The target is ATP synthase subunit delta from Mesorhizobium japonicum.

Target sequence: MAQSSSPISGVAERYAGSLFELALQANSVAKVESDLNSFEAMLAGSSDLTRLINSPVFSGEEQAKAIAAIADKAGITGLTGNFLRVVARNRRLFAVPGMIKAFRQIAAEHRGETAAEVTSAHELTAAQQTELKAALKSVAGKDVAISVTVDPSLLGGLVVKIGSRQIDTSLKTKLNSLKLALKEVG

Starting nanobody, numbered sequentially along its chain: QVQLVESGGGLVQPGGSLRLSCAASGFTIRDYGMGWYRQAPGKQRELVARFSLGLGESYADSVKGRFTISGDNAKNTVYLQMNSLKPEDTAVYYCNADRYGSSGGGIRYTYWGQGTQVTVSS

Backbone model:
């Protein structure tokens, strides 16, 4: 994902992540993706909309009112419509293209049938993230959605729980290698 | 360092109210998905309420209409107002914060507080 694309800003990823969690809880990820694709197409086809989201002359309330009207006319309602309104009120509309890209990346990674719950003393470095994803993919045979609980009281190492507890000897060996690397960092 | 400190728990009679607080440090709650979970003895930890970057609120079915989650960005604090409390609400309540990492990977990072005990009994 990251090797051929532009970096996703921290703001965009945080907003996209929050939207994704709400969409997942509401069983509406597909609906939200469709709405976001529609809005992206509107951006590509309208210089006025592009100016609206990028211009400093509009207040957050002006942008929120304009975006609400545009979303309603386009049939972008519910969670996605509310998302666009909140983004406008927070003066983040300029980041919406990045939010759409981040949402797609999160949703694509989540479409795996298996989720992995990981506990670590620290957030993982980029290298550790790559190794963990590779190890879990090797065992699961496909991309795995990863959630990391950061617990500073963990005195090192890595605790992994995958799906219906399908941890085998091969996974333990790969995770032990990661565990040693994590101890050296942290 | 990210820290979450819950307070406001205690003993209350059925029908009563409590307000839990979760004071956050090491990050700004505006930048995180925030929530409350609870764990009764012998049960798994369960979602109670979430509050995500002003995007909306969601609640477990068992608490809808009785509990309200809110946030105060100036105090960097999340609250859970619990009304019409029932004995089955007895649990340790945990504050939770999560965010997605950068680099296009989409890994979610989750932090927990140490919990505050809520006991509802006569």
């Amino acid at each position: 994902m990251a090797q051929s694309s532009s970096p996703i800003s921290g703001v965009a990823e945080r907003y996209a992540g929050s939207l994704f969690e709400l969409a997942l809880q509401a069983n509406s990820v597909a609906k939200v993706e469709s709405d976001l694709n529609s809005f992206e197409a509107m951006l590509a086809g309208s210089s006025d909309l592009t100016r609206l989201i990028n211009s400093p002359v509009f207040s957050g309330e002006e942008q929120a009112k304009a975006i609400a009207a545009i979303a309603d006319k386009a049939g972008i309602t519910g969670l996605t419509g509310n998302f666009l309104r909140v983004v406008a009120r927070n003066r983040r509309l300029f980041a919406v293209p990045g939010m759409i890209k981040a949402f797609r990346q999160i949703a694509a990674e989540h479409r795996g049938e298996t989720a992995a719950e990981v506990t670590s003393a620290h957030e993982l470095t980029a290298a550790q993230q790559t190794e963990l994803k590779a190890a879990l993919k090797s065992v699961a045979g496909k991309d795995v959605a990863i959630s990391v609980t950061v617990d500073p009281s963990l005195l090192g190492g890595l605790v992994v729980k995958i799906g219906s507890r399908q941890i085998d000897t091969s996974l333990k060996t790969k995770l032990n290698s990661l565990k040693l690397a994590l101890k050296e960092v942290g | 360092q990210v820290q979450l400190v819950e307070s406001g728990g205690g003993l209350v009679q059925p029908g009563g109210s409590l307000r839990l607080s979760c004071a956050a440090s090491g990050f700004t709650i505006r930048d995180y998905g925030m929530g409350w979970y609870r764990q009764a003895p012998g049960k798994q930890r369960e979602l109670v309420a979430r509050f995500s970057l002003g995007l909306g609120e969601s609640y477990a079915d068992s608490v809808k209409g009785r509990f309200t989650i809110s946030g105060d960005n100036a105090k960097n604090t999340v609250y859970l107002q619990m009304n019409s409390l029932k004995p089955e609400d007895t649990a340790v309540y945990y504050c939770n914060a999560d965010r997605y990492g950068s680099s296009g990977g989409g890994i979610r990072y989750t932090y927990w507080g140490q919990g505050t005990q809520v006991t509802v009994s006569s």

All structures and outcomes here come from comparing computer predictions, and none is measured.

## Variant 1: Leu55

The starting nanobody has no reliably modelled position on the target, so its contacts are unknown. Does swapping its CDR2 leucine 55 to isoleucine make it a weaker or stronger partner?

Prediction: Apparently neither. Moving the side chain's branch point leaves the pose unsettled, and the starting design remains the parent, the best design so far.

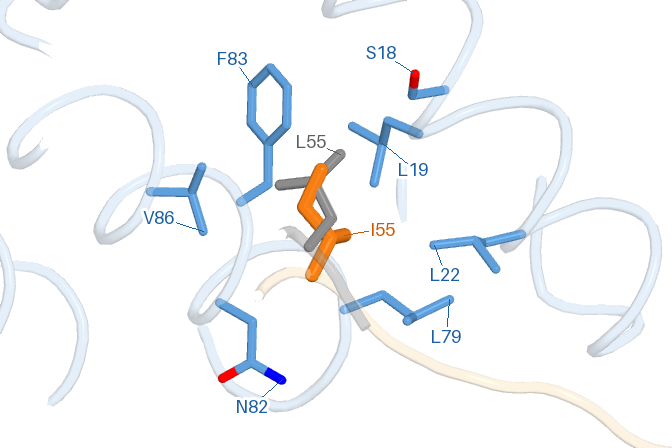
Leucine 55 to isoleucine, with the old side chain gray, the new one orange, and target residues including Leu22 and Phe83 blue. Only one of the repeated predictions is pictured each time, with dashes for its possible hydrogen bonds; the description keeps to bonds found in a majority of the models.

## Variant 2: Asp31

If the parent's CDR1 takes the swap aspartate 31 to glutamate, which way does binding move?

Prediction: Probably nowhere. The same negative charge on a longer side chain yields no dependable pose, and the swap is dropped.

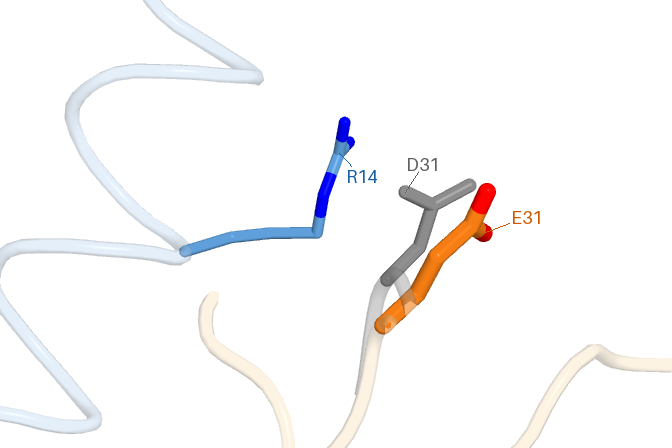
Aspartate 31 to glutamate, with target Arg14.

## Variant 3: Tyr111

True or false: with tyrosine 111 to lysine in CDR3, the nanobody binds less well than its parent.

Prediction: True, so tyrosine stays. A flexible, charged chain replaces an aromatic ring, but there are no trustworthy contacts to explain the loss.

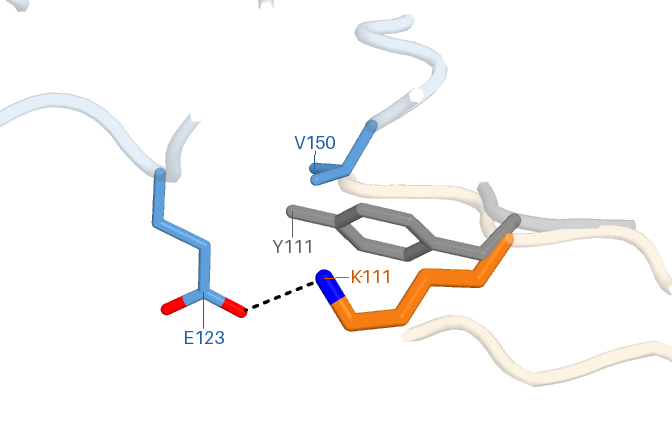
Tyrosine 111 to lysine, with the parent laid onto the new pose beside target Glu123 and Val150.

## Variant 4: Gly54

Does swapping glycine 54 to serine in CDR2 cost us any binding?

Prediction: Yes, binding is lost, and glycine stays. The loop may need glycine's backbone freedom, though neither design is placed firmly enough to tell.

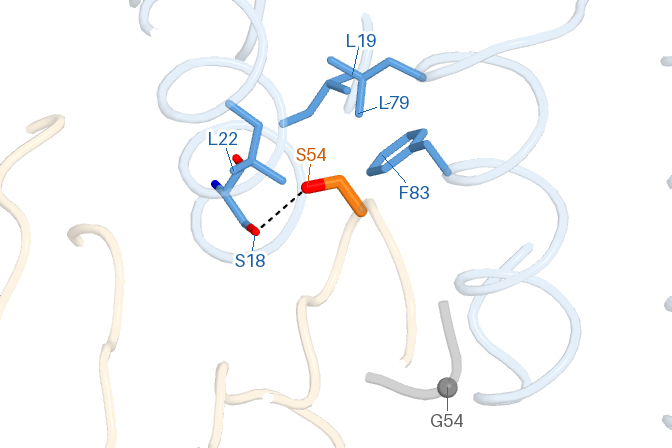
Glycine 54 to serine, with the parent laid onto the new pose beside target Ser18, Leu19 and Phe83.

## Variant 5: Tyr109

Is the variant with tyrosine 109 to phenylalanine in CDR3 a weaker or stronger partner?

Prediction: Neither, it appears. The ring loses its hydroxyl, the pose remains uncertain, and the parent is unchanged.

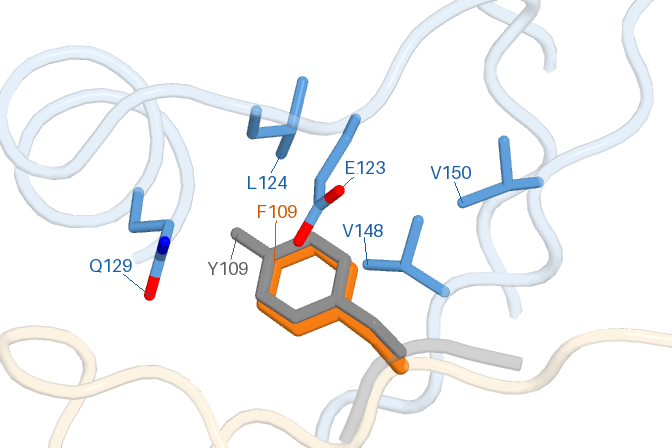
Tyrosine 109 to phenylalanine, with target Glu123, Gln129 and Val148.

## Variant 6: Thr110

Suppose we swap the parent's threonine 110 to asparagine in CDR3. Where does binding go?

Prediction: Most likely it stays flat. Trading one small polar side chain for another does not settle the nanobody on the target, and the swap is set aside.

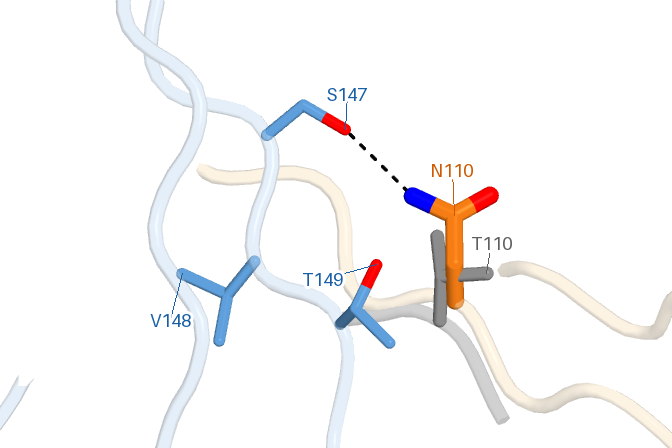
Threonine 110 to asparagine, with target Ser147, Val148 and Thr149.

## Variant 7: Tyr100 and Arg108

True or false: two CDR3 swaps, tyrosine 100 to phenylalanine and arginine 108 to leucine, leave binding below the parent's.

Prediction: True, it binds less well, and neither is kept. A hydroxyl and a positive charge disappear together, and without a reliable pose we cannot say which matters.

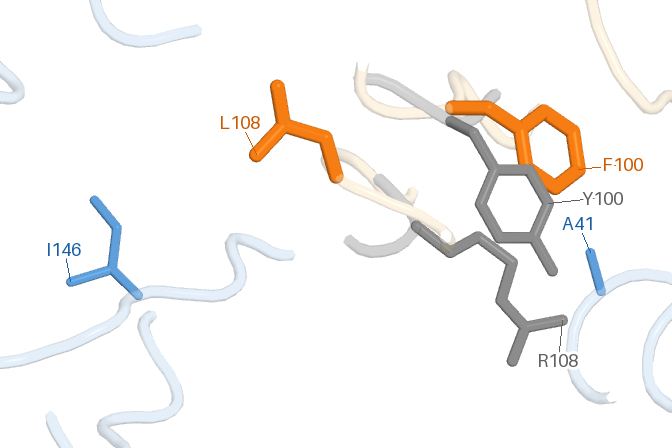
Tyrosine 100 to phenylalanine and arginine 108 to leucine, with the parent laid onto the new pose beside target Ala41 and Ile146.

## Variant 8: Thr110

Does swapping threonine 110 to glutamine in CDR3 cost anything in binding?

Prediction: No, it gains binding and becomes the parent. A credible pose now emerges. Gln110 hydrogen-bonds to target Ser147, and its backbone pairs with that of target Val148 and Val150, as neighbouring strands do in a sheet. Since asparagine offers the same amide without the benefit, glutamine's extra reach or greater ease in a strand may be what helps.

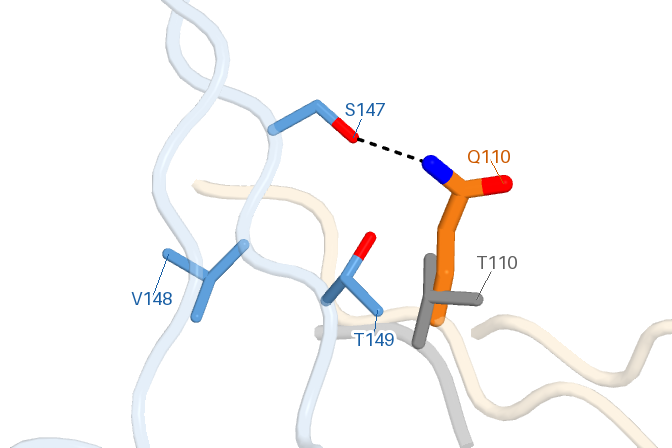
Threonine 110 to glutamine, with target Ser147, Val148 and Thr149.

## Variant 9: Leu53 and Tyr100

In the new parent, Leu53 of CDR2 rests against target Tyr15. Tyr100 of CDR3 lies against target Gly17, Glu21 and Ile106, hydrogen-bonding to Glu21. Do leucine 53 to isoleucine and tyrosine 100 to serine together make a weaker or stronger partner?

Prediction: Far weaker, it appears, and both are discarded. The pose becomes uncertain again. Serine is probably too small to fill the ring's place against the target's helices, although the swap at 53 could contribute.

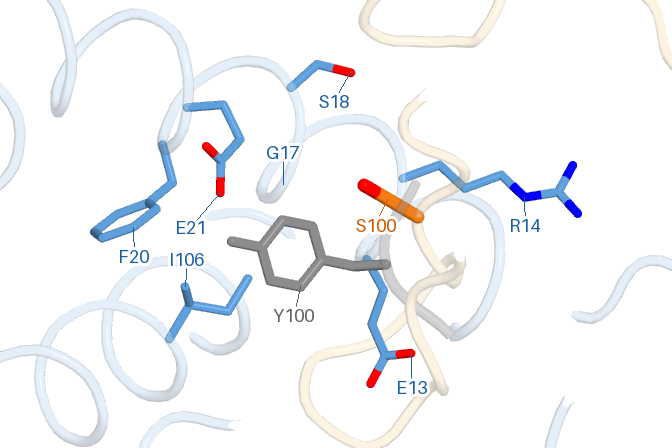
Tyrosine 100 to serine, with the variant laid onto the parent's pose beside target Gly17, Glu21 and Ile106.

## Variant 10: Leu55

The parent's Leu55 now nestles among target Ser18, Leu22, Phe83 and Val86, a mostly hydrophobic helical patch. If we swap leucine 55 to isoleucine here, which way does binding move?

Prediction: Probably nowhere, and the parent stands. Ile55 keeps target Leu22 and Val86 and adds a backbone hydrogen bond to Asn82. It gives up Ser18 and Phe83, while the binder's Leu53 leaves target Tyr15. Gains and losses seem to cancel.

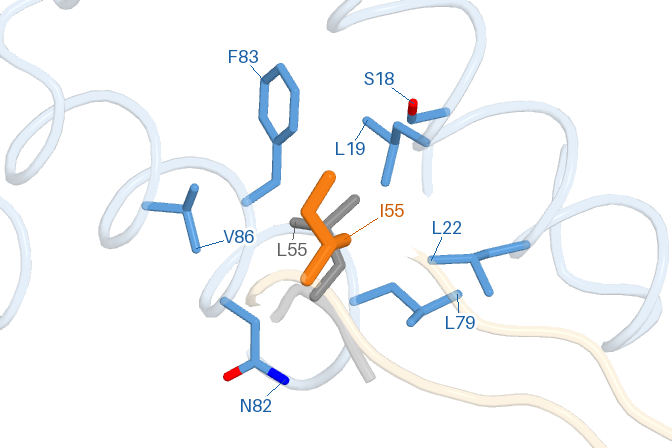
Leucine 55 to isoleucine, with target Leu22, Asn82 and Val86.

## Variant 11: Leu55 and Gly106

Leu55 occupies that same patch, while Gly106 in CDR3 only grazes target Ile106, Glu109, Lys133 and Ile146. True or false: combining leucine 55 to isoleucine with glycine 106 to leucine weakens binding.

Prediction: False; it binds better, and both swaps enter the parent. Leu106 fits against target Glu13, Ala102, Gln105 and Ile106. Ile55 contacts target Leu22 and Phe83, with a backbone hydrogen bond to Asn82. The binder loses hydrogen bonds from Ser52 to target Ser18 and from Gly104 to target Glu13. Because Ile55 alone is neutral, the gain likely comes from Leu106 covering helical surface that glycine cannot reach.

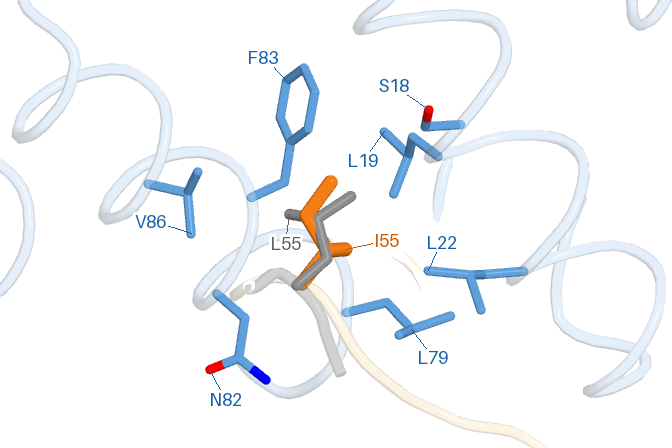
Leucine 55 to isoleucine, with target Leu22, Asn82 and Phe83.

## Variant 12: Glu57 and Asp98

Glu57 in CDR2 just brushes target Leu22, and Asp98 in CDR3 sits near another negative charge, target Glu21. Does pairing glutamate 57 to threonine with aspartate 98 to isoleucine cost any binding?

Prediction: Yes, binding drops, and neither is kept. Thr57 still only brushes Leu22, while Ile98 leans on Glu21. The binder's Ser58 also meets target Gln25, and its Gln110 hydrogen-bonds to target Thr149. These seemingly helpful contacts do not explain the loss.

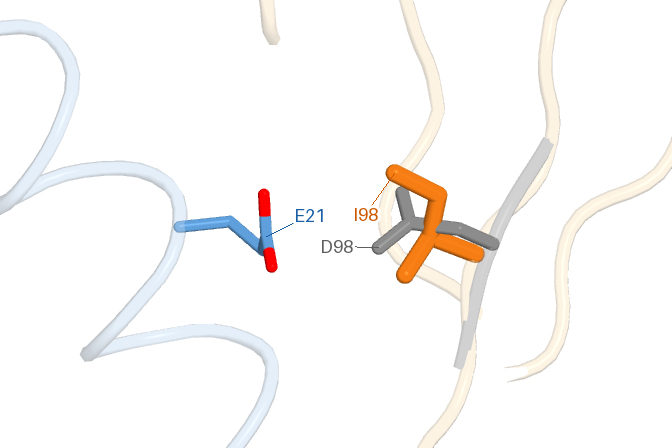
Aspartate 98 to isoleucine, with target Glu21.

## Variant 13: Tyr109

Tyr109 in CDR3 lies against target Glu123 and Val148 and hydrogen-bonds to Gln129. Is the tyrosine 109 to methionine variant a weaker or stronger partner?

Prediction: Much weaker, it appears, so tyrosine stays. The nanobody can no longer be placed reliably. Flexible methionine probably cannot replace a flat, rigid ring. That fits the neutral phenylalanine swap, although that comparison involves designs with no settled pose.

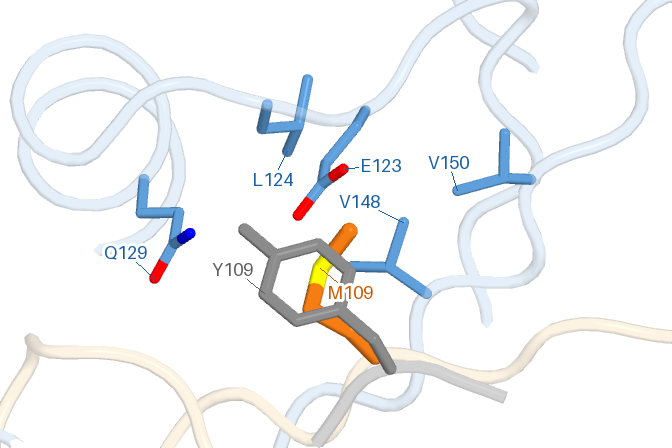
Tyrosine 109 to methionine, with target Glu123, Gln129 and Val148.

## Variant 14: Asp98

The parent's Asp98 still sits near target Glu21. If we swap aspartate 98 to isoleucine alone, which way does binding move?

Prediction: Downward, most likely, and aspartate stays. Ile98 again meets Glu21, and the binder's Ser58 reaches target Gln25. Its Gln110 trades a hydrogen bond with target Ser147 for one with Thr149. This swap is therefore enough to hurt, despite removing an apparent repulsion. Aspartate may help shape CDR3, but the contacts give no clear reason.

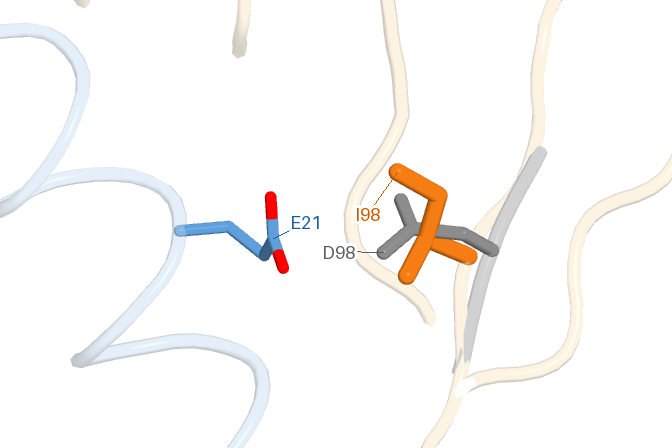
Aspartate 98 to isoleucine, with target Glu21.

## Variant 15: Phe51

Phe51 in CDR2 makes only glancing contact with target Leu22. True or false: with phenylalanine 51 to tryptophan, the nanobody no longer binds as well as its parent.

Prediction: True, by a wide margin, and the swap is rejected. No dependable pose remains. With so little direct contact at stake, the larger ring may be disrupting the nanobody's own packing around CDR2.

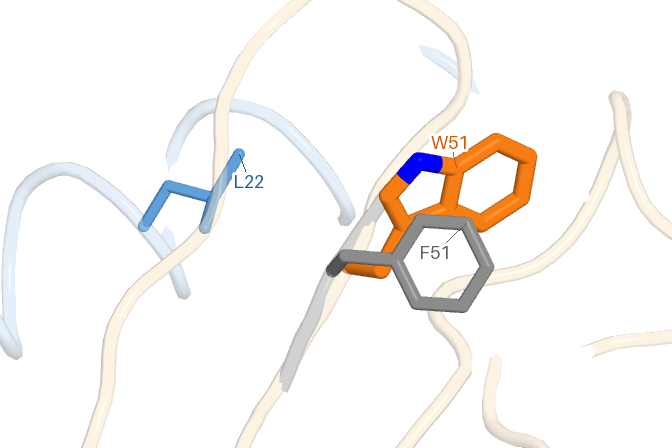
Phenylalanine 51 to tryptophan, with target Leu22.

## Variant 16: Gly105

Gly105 in CDR3 scarcely reaches Gln129 and Lys133 on a target helix. Does glycine 105 to valine cost us anything in binding?

Prediction: No, binding improves, and this becomes the parent. Val105 presses against Gln129, and its backbone hydrogen-bonds to Lys133. The binder also gains hydrogen bonds from Ser103 to target Gln129 and from the Gly104 backbone to target Glu13, plus contact between Ser58 and target Gln25.

Its Arg99 no longer crowds the like charge of target Arg14, though its Leu106 and Ile107 lose contact with target Ala102 and Lys133, respectively. Valine plausibly adds surface while steadying a glycine-rich loop.

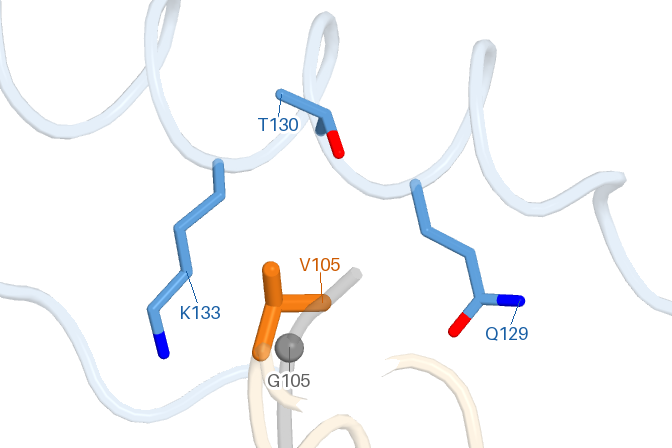
Glycine 105 to valine, with target Gln129, Thr130 and Lys133.

## Variant 17: Ser58

Ser58 in CDR2 now touches target Gln25. Is the serine 58 to alanine variant a weaker or stronger partner?

Prediction: Stronger, it appears, and the swap is carried forward. Ala58 contacts both Gln25 and Ala26 of the target. The binder's Ser52 regains its hydrogen bond to target Ser18, and its Ile55 reaches target Leu79, although its Arg99 is again near target Arg14. A methyl group may suit this helical surface better than a hydroxyl that must shed water.

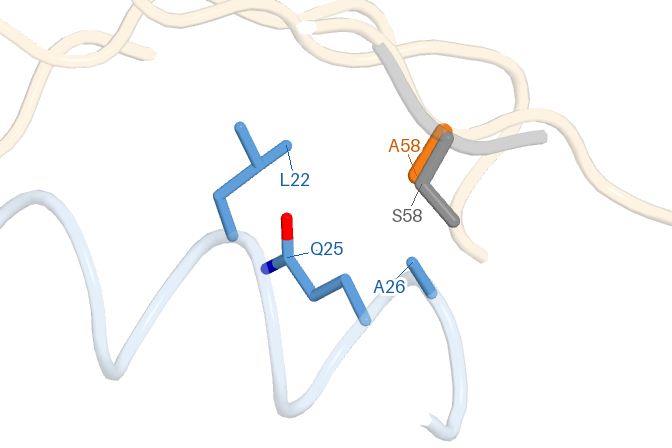
Serine 58 to alanine, with target Leu22, Gln25 and Ala26.

## Variant 18: Leu53

In this parent, Leu53 of CDR2 only skims target Val86. If we swap leucine 53 to tryptophan, where does binding go?

Prediction: Probably nowhere, so leucine stays. Trp53 also just skims Val86, suggesting that its extra bulk finds little to rest on. A new hydrogen bond from the binder's Tyr109 to the backbone of target Leu124 brings no evident benefit.

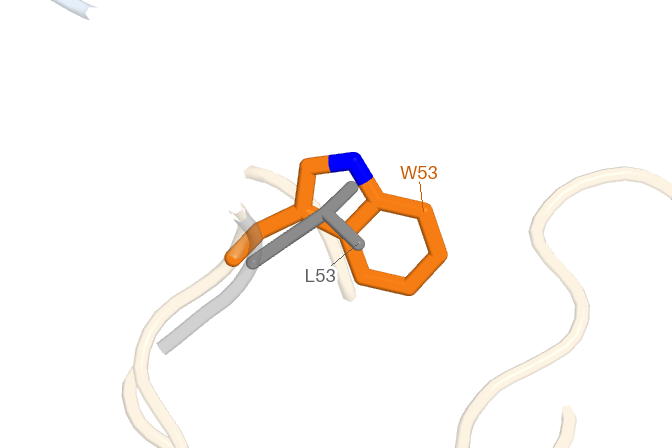
Leucine 53 to tryptophan, with no target residue close enough to be drawn.

## What the predictions favor

The best design is variant 17, which has a confidently modelled interface and is predicted to bind far better than the start. It carries leucine 55 to isoleucine, serine 58 to alanine, glycine 105 to valine, glycine 106 to leucine and threonine 110 to glutamine.

Final sequence: QVQLVESGGGLVQPGGSLRLSCAASGFTIRDYGMGWYRQAPGKQRELVARFSLGIGEAYADSVKGRFTISGDNAKNTVYLQMNSLKPEDTAVYYCNADRYGSSGVLIRYQYWGQGTQVTVSS

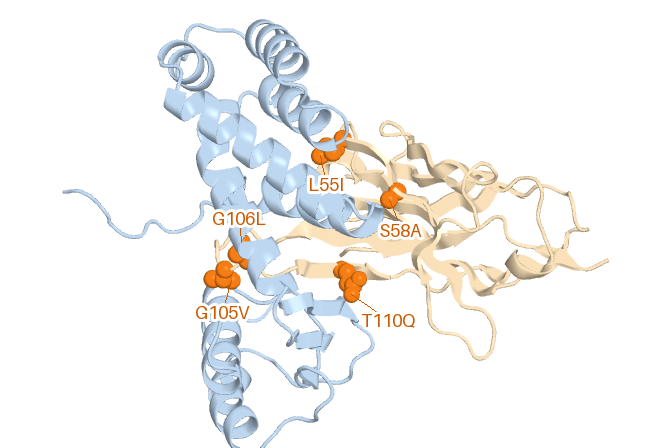
The final complex, with the target pale blue, the binder pale orange, and side chains that differ from the start as orange spheres.

CDR3 carries most of the modelled interface. Its Arg108 and Gln110 pair backbones with the target strand from Ile146 to Val150, and glutamine is favored at 110 over threonine or asparagine. Tyr109 and Tyr111 set aromatic rings against target Glu123 and the strand's valines. Tyr100 hydrogen-bonds to target Glu21 and Arg108 forms a salt bridge with it, though neither is swapped alone. At binder positions 105 and 106, valine and leucine are favored over glycine for meeting the target's helices.

In CDR2, leucine or isoleucine at 55 suits the hydrophobic patch around target Leu22 and Phe83, and alanine is favored over serine at 58. Extra bulk at 53 adds nothing.

The predictions argue against enlarging the binder's Phe51 to tryptophan, giving up its CDR3 tyrosine rings or, on less certain structural grounds, putting serine at 54. They also favor aspartate over isoleucine at 98, even beside a negative charge on the target.